# Substitutions in a minibinder against endoribonuclease L-PSP

An aspartate in an acidic loop sits at the heart of this site on endoribonuclease L-PSP from Halobacteria. Facing it is a helical minibinder of 63 residues.

Target sequence: MKRIISTSDAPEAIGAYSQATAAGDLLFSAGQIALTPEGEMLADEPVAVQTRQCLENIKAILESEGLSTQHVLKTTIYLDDIADFEEANEAYGEYFADNPPARSAFEVGALPKGAAVEIEAIATTE

Starting binder: GLFEGMAKKFKSKEEYYAFLEAAREKLYEKLKKAPELSEEEKQEEIIEFGRQMRKAYRELLAQ

Predicted complex (target, then binder):
């Protein structure tokens, strides 16, 4: 049965999407850009700062379900410019040093609100 | 653009971050005093500033 996940500790979903959904043993987060829970968009911050905010948002969503970053199975990192990969990767490693999830990372044509990075996650609920 | 070549004026990440903060303050002061700009136009200025600062940082790393 599909569940809709919502928490005030992550940026409000504005539009036709949920912060996350779950069914069976899997949870799927919306893609997260560097928007704070208070609604501030960090488009003028370094890539590392934006990456941390993306992952804090994902972490908050997971924690609202009693999960942690250790439950993440797969991440996808969308970059405005692939030249930013190493800076994003360094910040990302702060969250996934132990038993990291599978990962894809690549450049896209554009991201919302001038974001430098967007990250989504798939997690196990077990 | 505005920040082309600036990477060679920074010897460290700390110097770059200090420059970033000073430049951001100037941008926000300018936008506060620009009532002719819509909120969308102000957001575009902030986005372009972010792109330029990230470009400058990449140039610092590349030497």
């Amino acid at each position: 049965m599909k569940r809709i996940i919502s928490t005030s500790d992550a940026p409000e979903a504005i539009g036709a999407y949920s912060q996350a959904t779950a069914a069976g043993d899997l949870l799927f987060s919306a893609g997260q850009i560097a928007l704070t829970p208070e609604g501030e968009m960090l488009a003028d911050e370094p890539v590392a700062v934006q990456t941390r905010q993306c992952l804090e948002n994902i972490k908050a969503i997971l924690e609202s379900e009693g999960l942690s970053t250790q439950h993440v199975l797969k991440t996808t990192i969308y970059l405005d410019d692939i030249a930013d990969f190493e800076e994003a990767n360094e910040a990302y490693g702060e969250y996934f040093a132990d038993n990291p999830p599978a990962r894809s990372a690549f450049e896209v044509g554009a991201l919302p609100k001038g974001a430098a990075v967007e990250i989504e996650a798939i997690a196990t609920t077990e | 653009g505005l920040f082309e070549g600036m990477a060679k004026k920074f010897k460290s990440k700390e110097e770059y971050y200090a420059f970033l903060e000073a430049a951001r303050e100037k941008l926000y002061e300018k936008l506060k005093k620009a009532p002719e700009l819509s909120e969308e136009e102000k957001q575009e200025e902030i986005i372009e500033f972010g792109r330029q600062m990230r470009k400058a940082y990449r140039e610092l790393l590349a030497q």

Every structure and every effect on binding here comes from a prediction model, with nothing measured. Each candidate carries one substitution and is compared with the baseline, the best design so far.

## Arg54 to Ile

Arg54, in the binder's second helix, hydrogen bonds to the backbone of target Ala43 and packs against target Val47 and Ala116. In complex with the target, the Ile variant is predicted to lose much affinity. No reliable pose emerges, plausibly because isoleucine lacks both arginine's reach and its hydrogen bond donors.

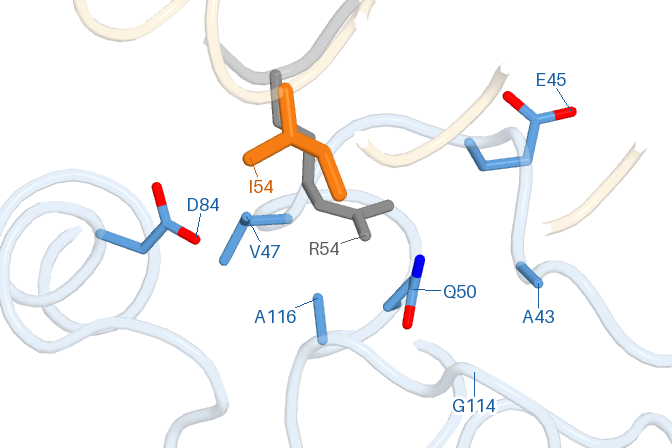
Arg54 (old, gray) to Ile (new, orange), overlaid on the earlier pose near target Ala43, Val47 and Ala116 (blue). In every panel, a dashed line is a polar contact in that particular model; the text goes by what most predictions agree on, which may be fewer bonds.

## Arg24 to Tyr

Arg24, in the binder's first helix, forms salt bridges with target Asp44, the central aspartate, and Glu45, and hydrogen bonds to the Asp44 backbone. Swap in Tyr and the model expects a weaker binder. Its placement becomes uncertain, likely because a neutral ring cannot replace the charge pairing.

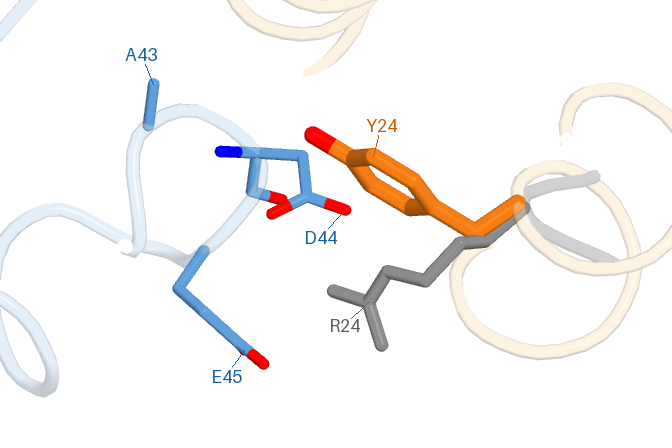
Arg24 to Tyr, overlaid on the earlier pose beside target Asp44 and Glu45.

## Arg58 to Asn

Late in the second helix, binder Arg58 packs against target Asp81 and Ala83 and forms salt bridges with Asp81 and Asp84. Predicted binding under Asn is severely impaired. The complex has no dependable geometry; asparagine may be too small to cover this patch.

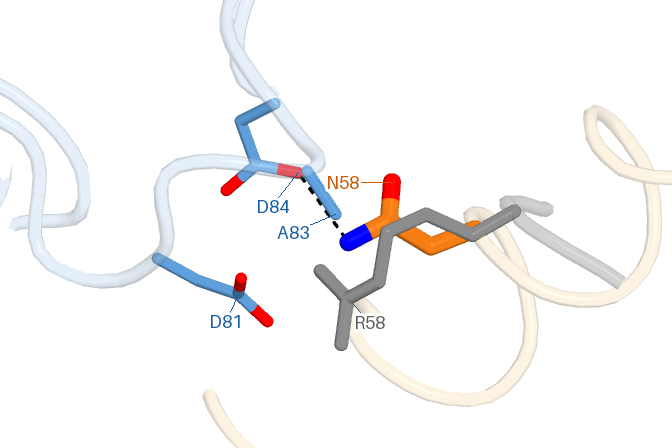
Arg58 to Asn, with target Asp81, Ala83 and Asp84.

## Ile47 to Arg

Binder Ile47, in the second helix, rests against a target loop at Lys113 and Gly114. The computed verdict on Arg is reduced binding. The model cannot settle on a pose. Although the site is largely acidic, this corner holds a lysine, which may disfavor a long, positive neighbor.

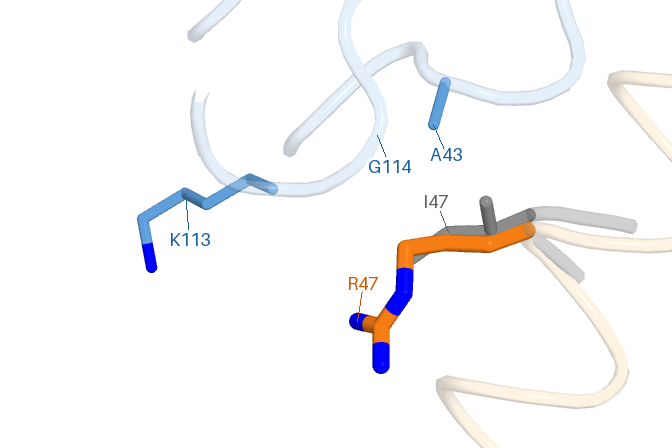
Ile47 to Arg, overlaid on the earlier pose near target Lys113 and Gly114.

## Ile47 to Leu

Leucine is an isomer of the binder isoleucine that touches target Lys113 and Gly114. For the complex, this substitution is predicted to reduce affinity. The pose is again uncertain. Size and hydrophobicity are conserved, so the position of the side chain's branch probably matters.

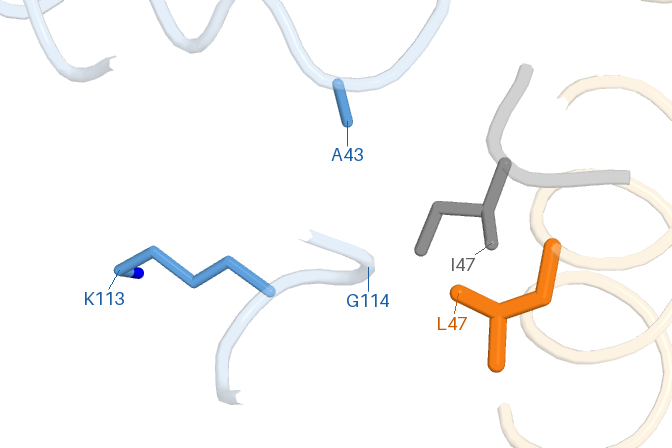
Ile47 to Leu, with target Ala43, Lys113 and Gly114.

## Gly50 to Lys

Binder Gly50, midway along the second helix, only grazes target Ala43 and Asp44. With Lys swapped in, the binder is expected to be weaker. No trustworthy arrangement results. Glycine may leave room for the target loop to approach the helix, and lysine would crowd that space.

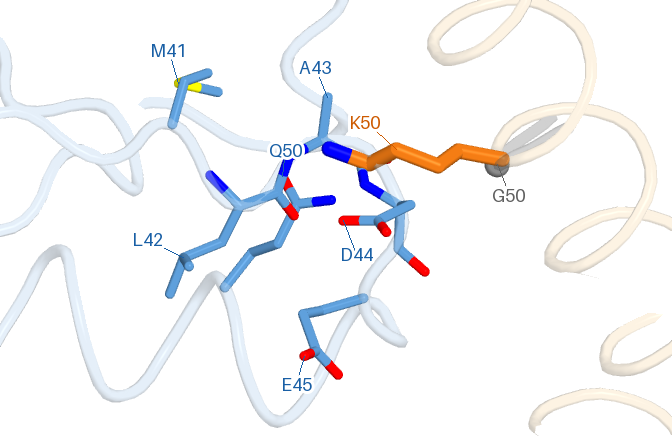
Gly50 to Lys, overlaid on the earlier pose beside target Ala43 and Asp44.

## Tyr28 to Arg

Tyr28, in the binder's first helix, hydrogen bonds to target Asp44. Modelled binding under Arg is improved, and this candidate becomes the baseline.

Arg28 forms salt bridges with target Glu40 and Asp44 and hydrogen bonds to the Met41 backbone. Its branched, positive tip seems well suited to a loop offering both carboxylates and backbone carbonyls. Elsewhere, binder Tyr17 gains a hydrogen bond to target Glu87, binder Arg54 gains one to the target's Gly114 backbone, and binder Arg24 packs against target Glu45.

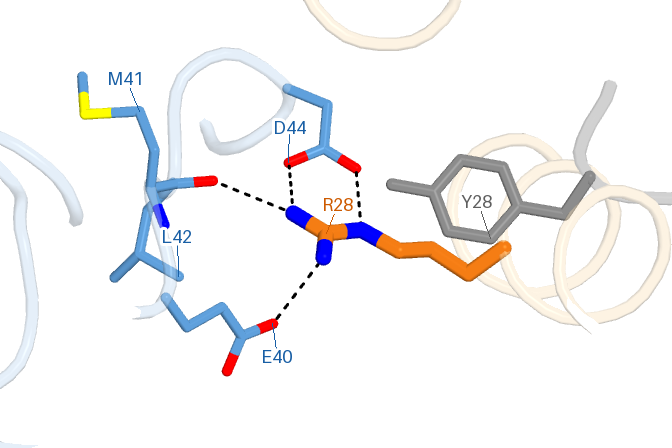
Tyr28 to Arg, with target Glu40, Met41 and Asp44.

## Ile47 to Val

Valine is one carbon smaller than binder Ile47, which lies against target Lys113 and Gly114. The predicted verdict is essentially unchanged binding, so the baseline keeps Ile.

Val47 packs only against Gly114, and binder Arg54 loses its hydrogen bond to that residue's backbone. Valine shares isoleucine's branch at the beta carbon, which may explain why it is tolerated where Leu and Arg, tried on the starting design, are not.

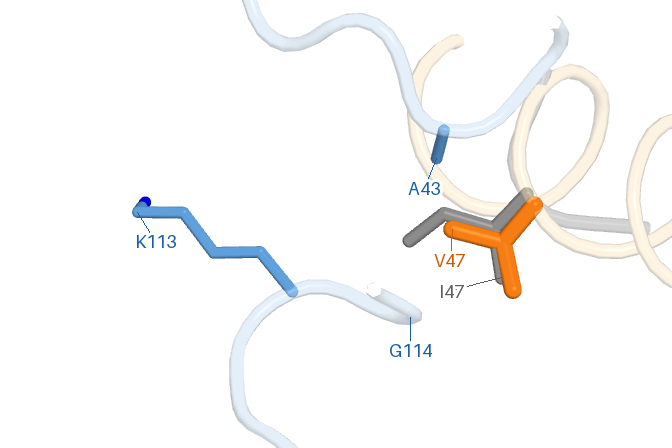
Ile47 to Val, with target Lys113 and Gly114.

## Ile46 to Lys

Binder Ile46, in the second helix, packs against target Asp44. In the modelled complex, Lys is an affinity-reducing change.

Lys46 still touches Asp44 and adds a salt bridge to target Glu40, while binder Arg54 pairs with target Asp80. However, binder Arg24 loses its salt bridge to Asp44, and Arg54 its hydrogen bond to the target's Ala43 backbone. The new charge pairs apparently fail to repay those losses.

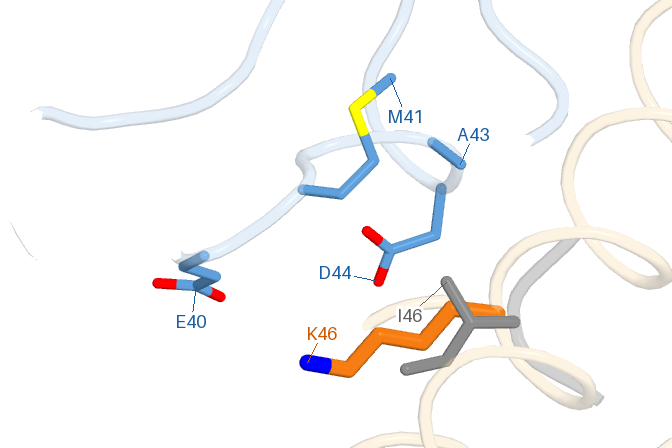
Ile46 to Lys, with target Glu40, Ala43 and Asp44.

## Tyr57 to Met

In this baseline, Tyr57 of the binder's second helix makes only glancing contact with target Glu87. Swap in Met and the prediction is a weaker binder.

Met57 is similarly marginal. Binder Met53 now packs against target Asp44 and Glu45, but binder Leu20 leaves target Pro46, and binder Glu21 comes near the like-charged Glu45. The cost may lie in these rearrangements, since the local contact explains little.

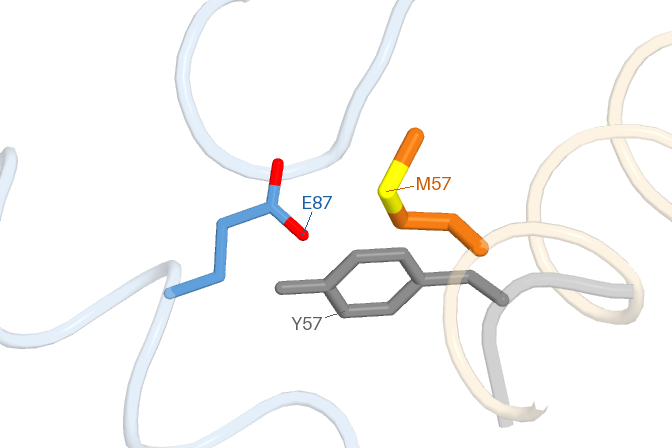
Tyr57 to Met, with target Glu87.

## Arg54 to Ile alongside Arg28

Binder Arg54 now hydrogen bonds to the backbones of target Ala43 and Gly114 and packs against Val47 and Ala116. Binding under Ile is computed to be heavily impaired. As before, no credible pose appears, suggesting that Arg28 cannot compensate for this loss.

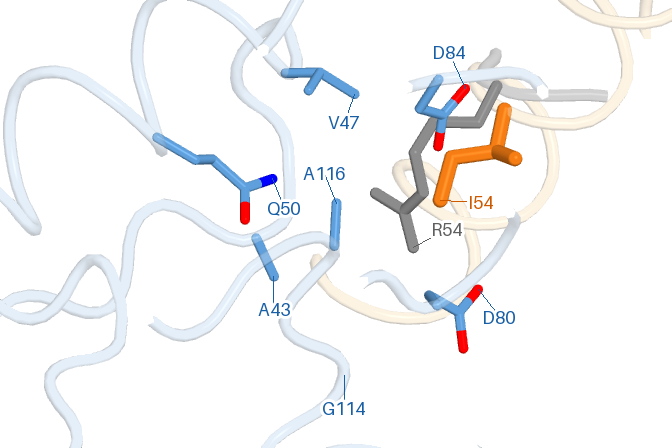
Arg54 to Ile, overlaid on the earlier pose near target Ala43, Val47, Gly114 and Ala116.

## Arg58 to Ala

Here binder Arg58 packs against target Asp81 and Ala83, with a salt bridge to Asp81. The model's verdict on Ala is reduced binding.

Ala58 scarcely reaches Asp81. Binder Leu61 moves against target Ala83, and binder Arg54 loses contact with target Val47. A methyl group probably leaves too much of the patch uncovered and offers its carboxylates no partner.

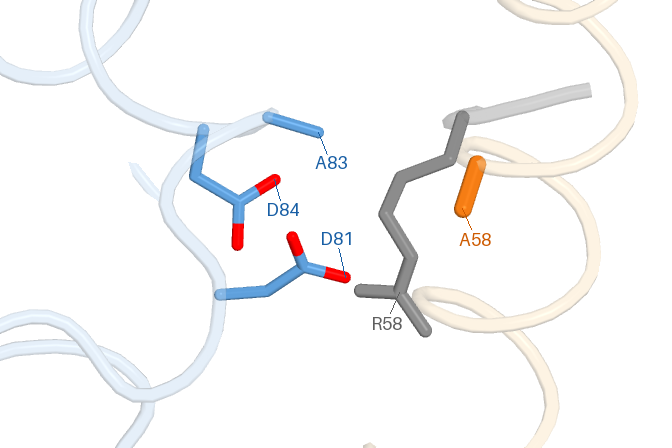
Arg58 to Ala, with target Asp81, Ala83 and Asp84.

## Ile46 to Thr

Threonine is smaller and more polar than binder Ile46, which leans on target Asp44. For the bound pair, this substitution is predicted to lower affinity.

Thr46 makes no lasting contact, and the binder shifts. Its Arg51 pairs with target Asp80 and its Tyr57 meets target Pro46, but its Tyr17 loses the hydrogen bond to target Glu87, and its Leu20 and Arg24 stop packing on target Pro46 and Asp44, respectively. Together with the Lys result, this suggests that nonpolar bulk here helps seat the binder.

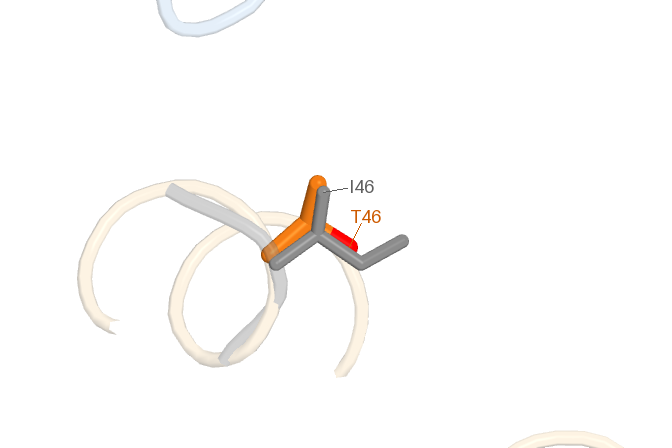
Ile46 to Thr, with the old binder overlaid on the new pose and no target residue near enough to draw.

## Arg54 to Val

Valine puts a short hydrocarbon where binder Arg54 links the backbones of target Ala43 and Gly114 and touches Val47 and Ala116. With Val swapped in, the binder is expected to be far weaker. Its position is unresolved; like isoleucine, valine presumably cannot span the two loops.

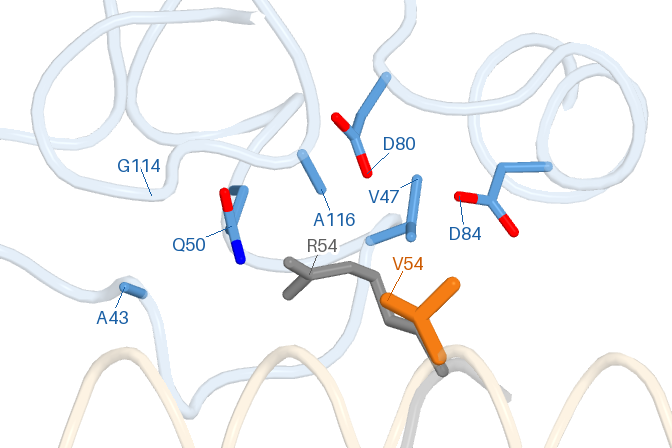
Arg54 to Val, overlaid on the earlier pose near target Ala43, Val47, Gly114 and Ala116.

## Tyr17 to Phe

Tyr17, in the binder's first helix, packs against target Pro46 and hydrogen bonds to Glu87. Predicted binding under Phe is roughly preserved, and the baseline retains Tyr. Phe17 keeps the proline contact without the hydrogen bond, so the hydroxyl appears to add little.

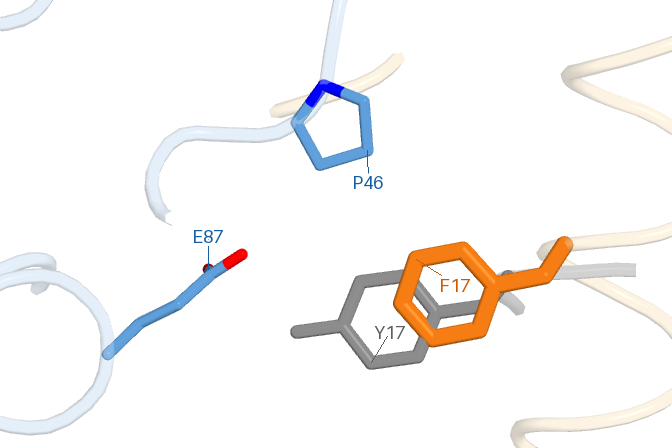
Tyr17 to Phe, with target Pro46 and Glu87.

## Arg58 to His

Binder Arg58 covers target Asp81 and Ala83 and pairs its charge with Asp81. The computed verdict on His is improved binding, making this candidate the baseline.

His58 hydrogen bonds to target Asp81 and Asp84 and packs against both, as well as Ala83, although binder Arg54 loses contact with target Val47. The imidazole seems to combine polar bonding with a broader packing surface than Asn or Ala offers. A salt bridge is apparently unnecessary here.

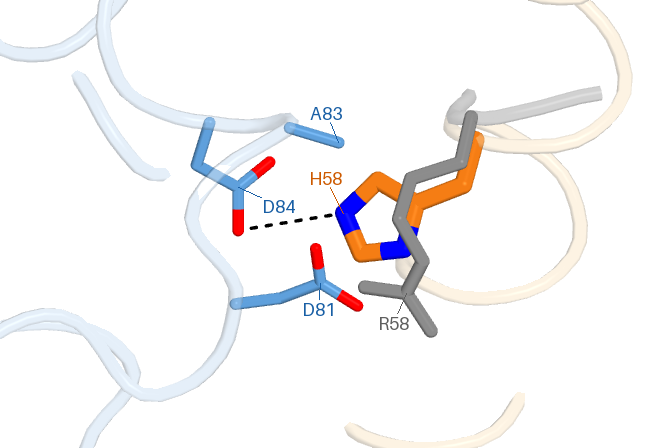
Arg58 to His, with target Asp81, Ala83 and Asp84.

## Arg54 to Tyr

Binder Arg54 still bonds to the backbones of target Ala43 and Gly114 and packs against Ala116. In complex with the target, the Tyr variant is predicted to reduce affinity sharply. No convincing pose remains. Bulk and a hydroxyl seem no replacement for a flexible, charged side chain that can donate several hydrogen bonds.

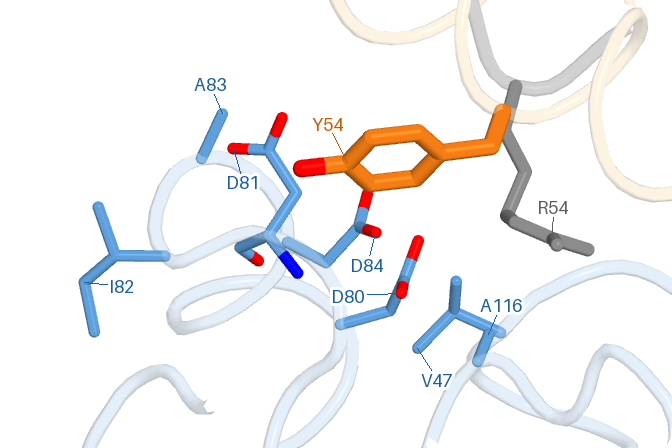
Arg54 to Tyr, overlaid on the earlier pose near target Val47, Asp84 and Ala116.

## Arg28 to Pro

Binder Arg28 packs against target Glu40, forms salt bridges with Glu40 and Asp44, and bonds to the Met41 backbone. Swap in Pro and the model expects a much weaker binder. It finds no secure placement. Proline cannot make these polar contacts and may also kink the first helix, so the two costs cannot be separated.

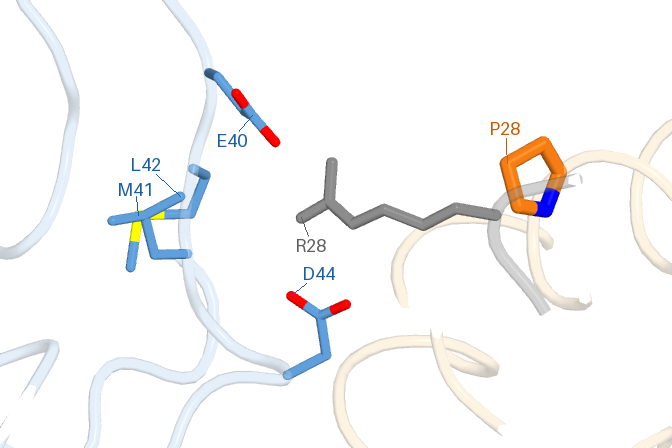
Arg28 to Pro, with target Glu40, Met41 and Asp44.

## Gln43 to Leu

Binder Gln43, early in the second helix, packs against target Met41. Modelled binding under Leu is improved, and the substitution is kept. Leu43 touches the same methionine, so the gain probably comes from matching a nonpolar side chain with a nonpolar partner.

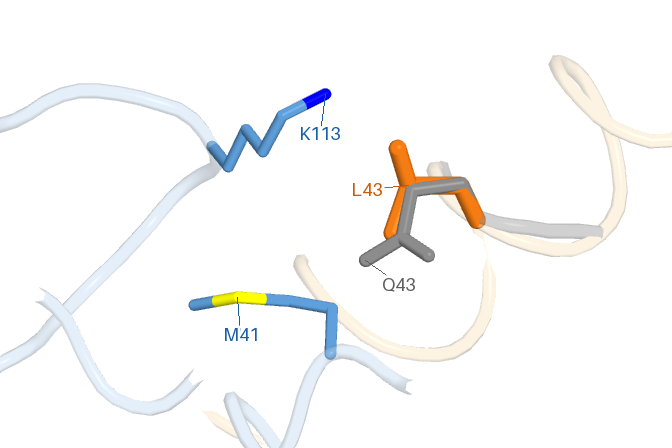
Gln43 to Leu, with target Met41 and Lys113.

## What this target wants from a binder

The best design combines Tyr28 to Arg, Arg58 to His and Gln43 to Leu, and is predicted to bind far better than the start.

Final binder: GLFEGMAKKFKSKEEYYAFLEAAREKLREKLKKAPELSEEEKLEEIIEFGRQMRKAYHELLAQ

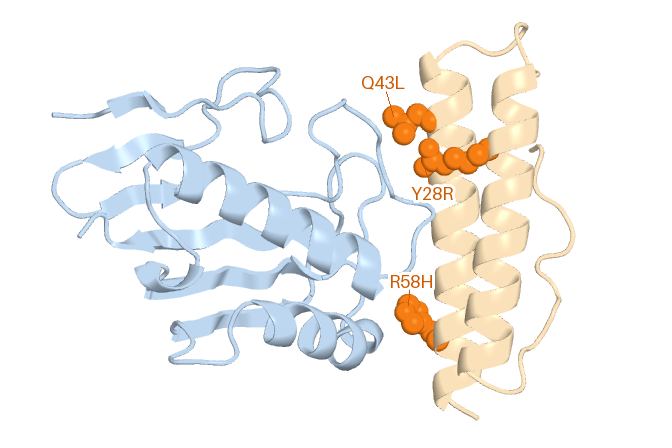
The final complex, with the target pale blue, the binder pale orange and the substituted side chains as orange spheres.

The predictions favor arginines that reach the target's acidic loop and exposed backbone. Binder Arg24 pairs with target Asp44 and Glu45, and binder Arg28 with target Glu40 and Asp44. Binder Arg54 links the target's Ala43 and Gly114 backbones, and every replacement tried there is predicted to be very costly. At binder position 58, histidine is favored against target Asp81, Ala83 and Asp84; in the final model it touches each and hydrogen bonds to Asp84.

Around these polar contacts, the models favor fitted nonpolar side chains: binder Leu43 on target Met41, binder Ile46 on target Ala43 and Asp44, and Ile or Val at binder position 47 near target Gly114. Tyr or Phe serves at binder position 17, against target Pro46. Binder Tyr57, which ends up hydrogen bonded to target Glu87, is preferred to Met.

The predictions argue against removing the binder's anchoring arginines at 24, 28 and 54, shrinking position 58 to Asn or Ala, or putting Thr at 46 or Leu at 47. They also discourage adding positive charge simply because the target is acidic: Lys at 46 or 50 and Arg at 47 all lower predicted binding. Charge appears to help where it reaches a partner without disturbing the surrounding fit.